Substitution variants of a minibinder against aspartate 1-decarboxylase

The target is aspartate 1-decarboxylase, with the sequence: MLLTLLKCKLHKATVTHSELEYEGSCAIDGDLLDAAGILPYEQIQIYNIANGERFTTYAIRAEAGSRVISVNGAAAHKANPGDRVIICAYGQLPREEAARFHPRLVYLDADNRIVRTGSDIPVQAA

The starting design is a 74-residue minibinder, with the sequence: STYSGRWRHLSEARLELYIRHVERFEAHVAAEAAAGPPEPARHLAIARKNLRQLREDLAYHRRHGPPPGVRPDQ

Modelled complex:
Amino acid sequence: MLLTLLKCKLHKATVTHSELEYEGSCAIDGDLLDAAGILPYEQIQIYNIANGERFTTYAIRAEAGSRVISVNGAAAHKANPGDRVIICAYGQLPREEAARFHPRLVYLDADNRIVRTGSDIPVQAA
Amino acid sequence: STYSGRWRHLSEARLELYIRHVERFEAHVAAEAAAGPPEPARHLAIARKNLRQLREDLAYHRRHGPPPGVRPDQ
């Protein structure tokens, strides 16, 4: 049995561009892709905190250090500049490997700088 | 070639917030584009396009008011 697990996330990225007229994709600062382990053209899921939209696209590489998060093409209808989003990639693993797998978690500030990383999500505090 | 009215559904406060965000990011990218690579120049052009569209929608609100049902925090 293959399970679909969270491979990685960029938590609370800030959208820097929303471009309807560019080929559908999400351009992401190469340093952020590298930190999360997201490859060019890898499928990603984006969850928009500002408006509740959820959508699928693929990553393309923006220049490292640029702090770019650009939502392009049809997906641009679902995200505005300044929106905070969660960018996730998922993987499929056999159950035995999945039981010991830990995701890469990358946490960002409002300027898309990495403020911490992790591999575990603690139990919610009340 | 732009989508006029794209952000008209947002409040003036939200439009002003997005304008300030894109202005801040535009300044960052402009410094990178001065180095000459084509990717920062493209990001700068797209940021400026988003600014023009946001400013157009803010001006529309000031002339006509926002659409019905727009909340101050939207």

All structures and outcomes described here are computed predictions, and none has been tested by experiment.

The first variant carries W7Y and is predicted to bind more weakly than the starting design. In that design, binder Trp7 sits in a loop, lies against target Asn80 and Pro81, and forms a hydrogen bond with Asn80. The tyrosine variant cannot be placed on the target with confidence, so its contacts are unknown, but an aromatic ring alone appears not to guarantee a fit. The starting design remains the parent sequence, meaning the best design so far, from which the next variant is made and with which it is compared.

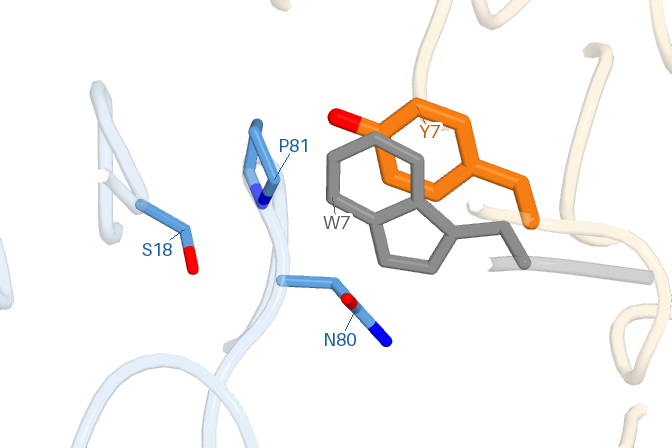
W7Y is shown with the old side chain in gray, the new one in orange, and target Ser18, Asn80 and Pro81 in blue. In every panel, a dashed line is a polar contact in that particular model; the discussion ignores those that don't recur across predictions.

With H43R, in the binder's second helix, computed binding goes down. Binder His43 makes a backbone hydrogen bond to target His17 and rests against target Val68. No reliable arrangement of the complex emerges with arginine. A long, charged side chain may be hard to accommodate where a compact ring meets a nonpolar one, and the substitution is not kept.

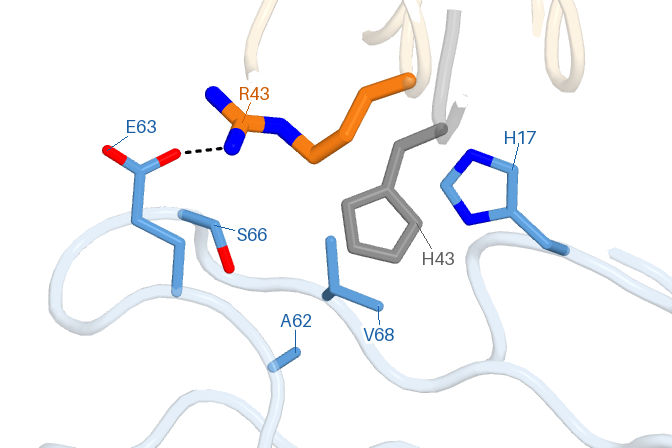
H43R is shown with target His17, Ala62, Glu63, Ser66 and Val68.

The loop substitution W7S is predicted to weaken binding greatly. Serine is too small to cover target Asn80 and Pro81 as tryptophan does, and the binder's placement becomes uncertain. The loss is larger than with tyrosine, which suggests that the surface of a ring is useful here. The parent sequence keeps Trp7.

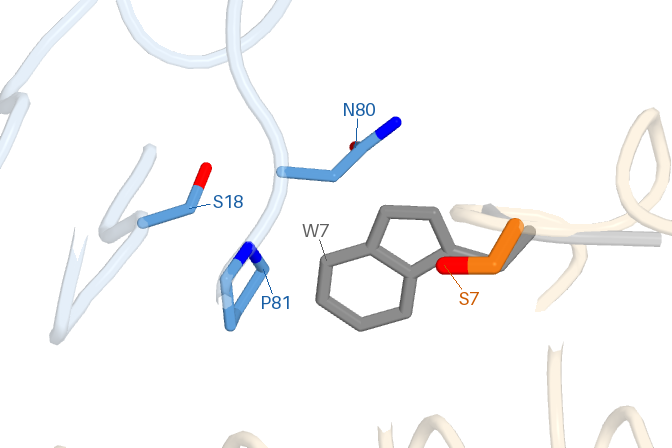
W7S is overlaid on the pose of the parent sequence, beside target Ser18, Asn80 and Pro81.

Predicted affinity rises with E32R, in the binder's first helix. Binder Glu32 has no consistent partner on the target, whereas Arg32 forms a salt bridge with target Glu63, donates a hydrogen bond to the backbone of Ala64, and lies along Gly65 and Ser66. Nearby, binder His28 gains contacts with target Gly65 and Ser66, although binder Arg6 loses part of its hold on target Ser18. The likely benefit is that a positive side chain replaces a negative one beside an acidic target loop. This variant becomes the parent sequence.

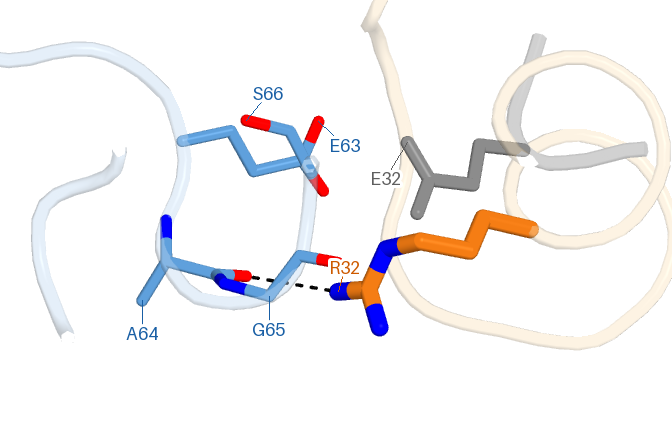
E32R is shown with target Glu63, Ala64, Gly65 and Ser66.

H21D, also in the first helix, leaves computed binding essentially unchanged. Binder His21 only grazes target Thr14, Gly82 and Ala110, and the aspartate settles against Gly82. Binder Phe25 shifts from target His17 and Val68 toward Thr14, while binder Arg6 recovers its fuller contact with target Ser18. Histidine may contribute little here, or the gains and losses may cancel. The substitution is not carried forward.

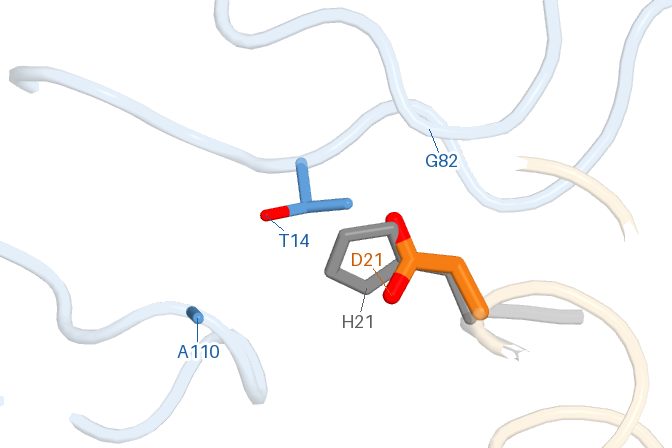
H21D is shown with target Thr14, Gly82 and Ala110.

The W7N variant underperforms the parent sequence in silico. Binder Asn7 makes only glancing contact with target Asn80, losing both the tryptophan's hydrogen bond to that residue and its cover of target Pro81. Proline rings often stack well against aromatic faces, which a small amide cannot supply, and this probably accounts for the decline. Tryptophan stays in place.

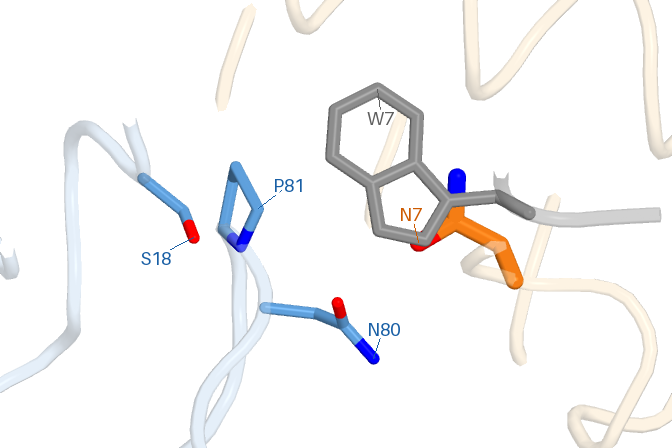
W7N is shown with target Ser18, Asn80 and Pro81.

V22S, in the first helix, gives a poorer predicted binder. Binder Val22 brushes target Thr16 and Pro81, and serine retains only a faint contact with Pro81. Elsewhere, binder His43 loses a hydrogen bond to target His17. Such marginal contacts at position 22 explain the result only in part, though a nonpolar side chain may suit the neighborhood of the proline better than a hydroxyl does. The parent sequence is unchanged.

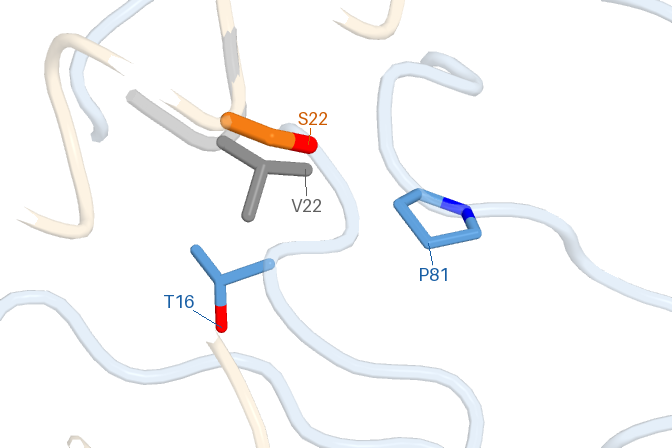
V22S is shown with target Thr16 and Pro81.

Predicted affinity falls with R14M, earlier in the same helix. Binder Arg14 just reaches target Ala50, and methionine has no persistent contact with the target. Farther away, binder His28 draws back from target Ser66, and binder His43 and Asn50 lose contacts with target His17, while some other contacts are gained. These changes offer no clear explanation. Arginine is retained.

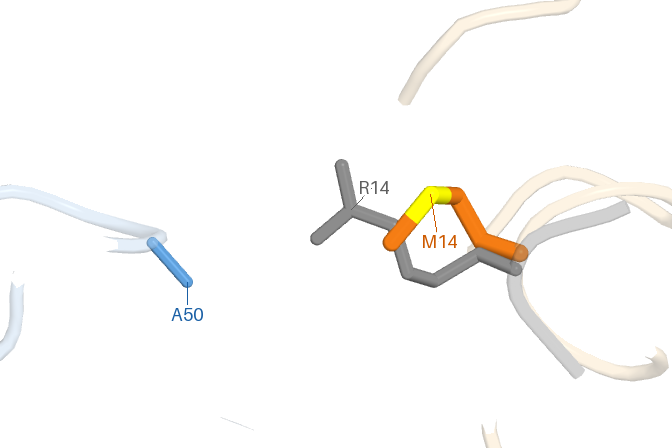
R14M is shown with target Ala50.

With R6K+R32E, computed binding goes down sharply. In the parent sequence, binder loop residue Arg6 forms a hydrogen bond with target Ser18 and lies against Leu20, while binder Arg32 pairs with target Glu63. The variant has no dependable bound structure. Lysine keeps the charge at position 6 but lacks arginine's broad hydrogen-bonding group, and glutamate returns a negative charge to the vicinity of target Glu63. The loss cannot be assigned to either substitution alone, and neither is kept.

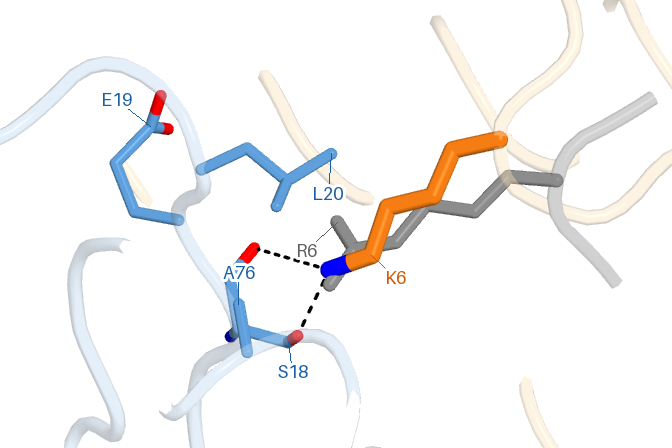
R6K is shown with target Ser18, Glu19, Leu20 and Ala76.

R6Y yields a much poorer predicted binder. Where binder Arg6 engages target Ser18 and Leu20, no contacts can be assigned to tyrosine, because the variant's position on the target is unresolved. Since this substitution is made alone, it indicates that position 6 is sensitive in its own right. A rigid, neutral ring presumably cannot reproduce the reach and hydrogen bonding of arginine, which stays in the parent sequence.

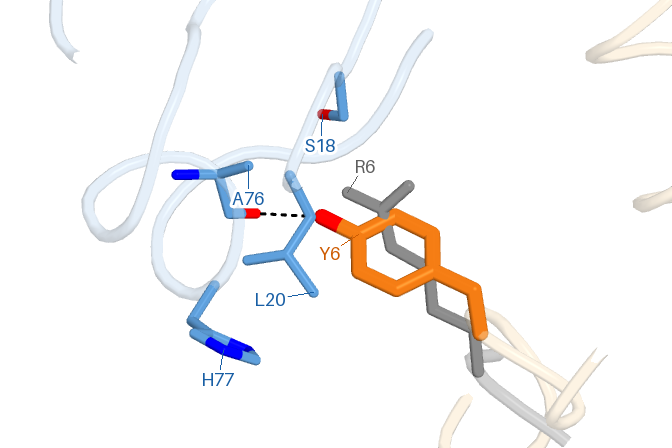
R6Y is shown with target Ser18, Leu20, Ala76 and His77.

W7F+H21R is predicted to strengthen binding greatly. Binder Phe7 still covers target Asn80 and Pro81, and although it cannot form the tryptophan's hydrogen bond to Asn80, binder His9 now makes one. In place of the light touch of histidine, binder Arg21 lies against target Thr14, Gly82 and Arg84 and donates a hydrogen bond to the Gly82 backbone. The improvement comes despite the nearby positive charge of target Arg84. Binder Arg6 also regains its bond to the backbone of target Ser18, while binder His43 and Asn50 lose contacts with target His17.

A plausible reading is that phenylalanine preserves the ring contact that serine and asparagine lack, without the hydroxyl that tyrosine must accommodate, while arginine reaches farther across the target than histidine or aspartate. Neither substitution is tested alone, so the credit belongs to the pair. Both enter the parent sequence.

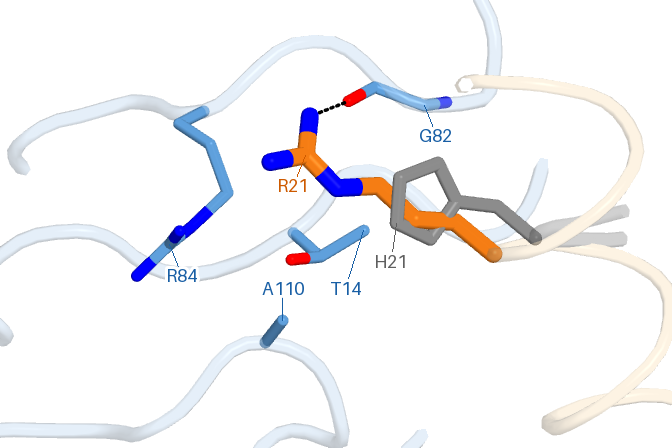
H21R is shown with target Thr14, Gly82, Arg84 and Ala110.

With K49R, in the second helix, predicted affinity falls steeply. Binder Lys49 forms a salt bridge with target Glu19, whereas the arginine variant finds no well-defined position on the target. Charge is conserved, so the size or geometry of the charged group may matter, but there are no reliable contacts to confirm this. Lysine is kept.

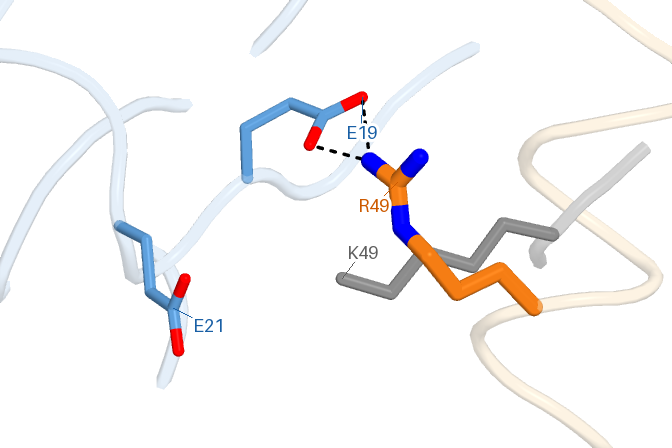
K49R is shown with target Glu19 and Glu21.

Y18F, in the first helix, is predicted to weaken binding. Binder Tyr18 lies across target Pro81, Gly82 and Asp83 and forms a hydrogen bond with Asp83. Phenylalanine covers the same residues and also touches target Asn80, but it has no hydroxyl to offer the carboxylate. The bond from binder His9 to target Asn80 disappears as well. Because the ring contacts survive, the lost hydrogen bonding is the likeliest cause, and the parent sequence retains tyrosine.

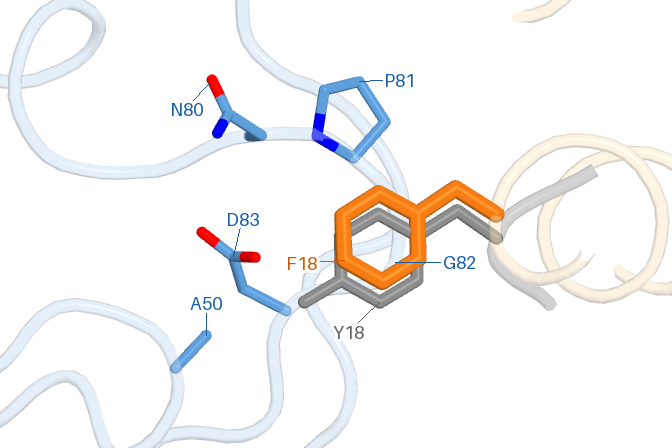
Y18F is shown with target Ala50, Asn80, Pro81, Gly82 and Asp83.

The I46H variant performs about as well as the parent sequence in silico. From the second helix, binder Ile46 contacts target His17 and Tyr22, and histidine keeps the contact with His17 only. Binder Glu39 also loses touch with target Ala62. Position 46 thus seems to tolerate a polar ring in place of a branched nonpolar side chain. With no advantage evident, isoleucine stays.

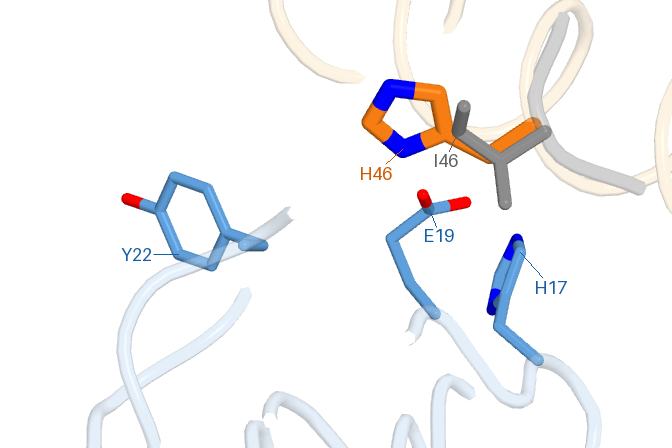
I46H is shown with target His17, Glu19 and Tyr22.

Computed binding drops markedly with P40A, near the start of the second helix. Binder Pro40 rests against target Glu63, but the modelled complex with alanine is too uncertain to interpret. Alanine may give up the contact or local shape provided by the proline ring without supplying any interaction in return. The substitution is not adopted.

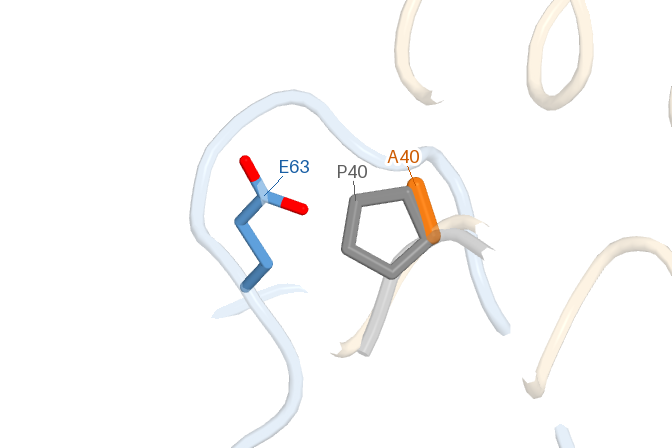
P40A is overlaid on the pose of the parent sequence, beside target Glu63.

The N50Y variant underperforms in silico. Binder Asn50, in the second helix, forms a hydrogen bond with the backbone of target Ser18 and touches Pro81. Tyrosine contacts target Ser18, Asn80 and Pro81 and bonds to Asn80 instead, and the binder as a whole sits differently on the target. The larger side chain probably does not fit the original arrangement, and its new contacts appear not to compensate. Asparagine is retained.

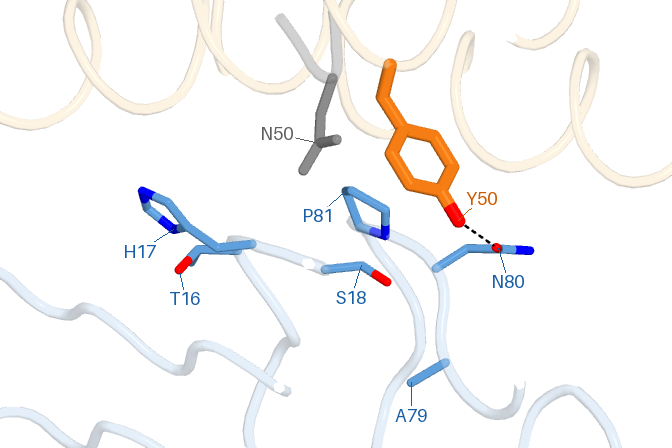
N50Y is shown with target Thr16, His17, Ser18, Ala79, Asn80 and Pro81.

P40S gives a better predicted binder. Where proline simply rests against target Glu63, binder Ser40 forms a hydrogen bond with it. Binder Phe25 also moves from target His17 and Val68 toward Thr14, Asp111 and Asn112, and binder Arg21 loses its contact with target Thr14. Serine differs from alanine only by a hydroxyl, so their opposite outcomes suggest that the benefit comes from the hydrogen bond rather than from removing proline. The substitution is carried forward.

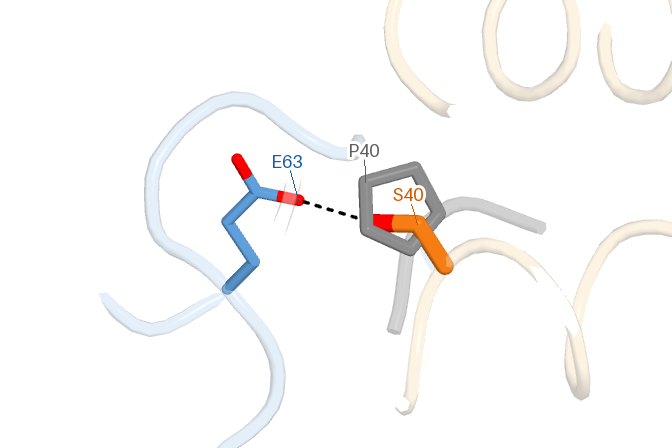
P40S is shown with target Glu63.

The best design overall carries W7F+H21R+E32R+P40S. It is predicted to bind far better than the starting design, and its interface is modelled with confidence. Its sequence is: STYSGRFRHLSEARLELYIRRVERFEAHVAARAAAGPPESARHLAIARKNLRQLREDLAYHRRHGPPPGVRPDQ

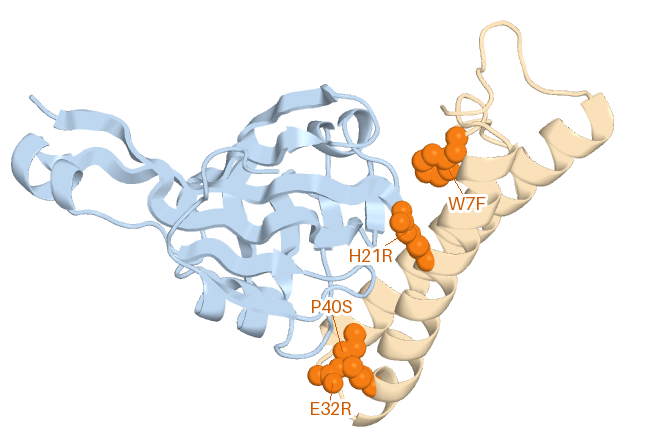
The final complex is shown with the target in pale blue, the binder in pale orange, and the side chains that differ from the starting design as orange spheres.

The predictions favor a binder that offers positive charge and hydrogen-bond donors to the target loop from Glu63 to Ser66, with arginine at binder position 32 and serine at 40. Along target Asn80 to Arg84, they favor tyrosine at binder position 18, whose hydroxyl reaches Asp83, the nonpolar valine at 22, and phenylalanine at 7 together with arginine at 21, a combination supported only as a pair. Around target Ser18 to Leu20, they favor arginine at binder position 6 and the compact asparagine at 50 for backbone hydrogen bonds, with lysine at 49 for the salt bridge to Glu19. Histidine is preferred at binder position 43, beside target His17 and Val68, while position 46 accepts either isoleucine or histidine.

The predictions disfavor small polar residues or tyrosine at binder position 7, tyrosine at 6 or 50, methionine at 14, phenylalanine at 18, serine at 22, glutamate at 32, alanine at 40, and arginine at 43 or 49. Chemical similarity is an unreliable guide against this target, since exchanges that preserve a ring or a charge can still lower predicted affinity.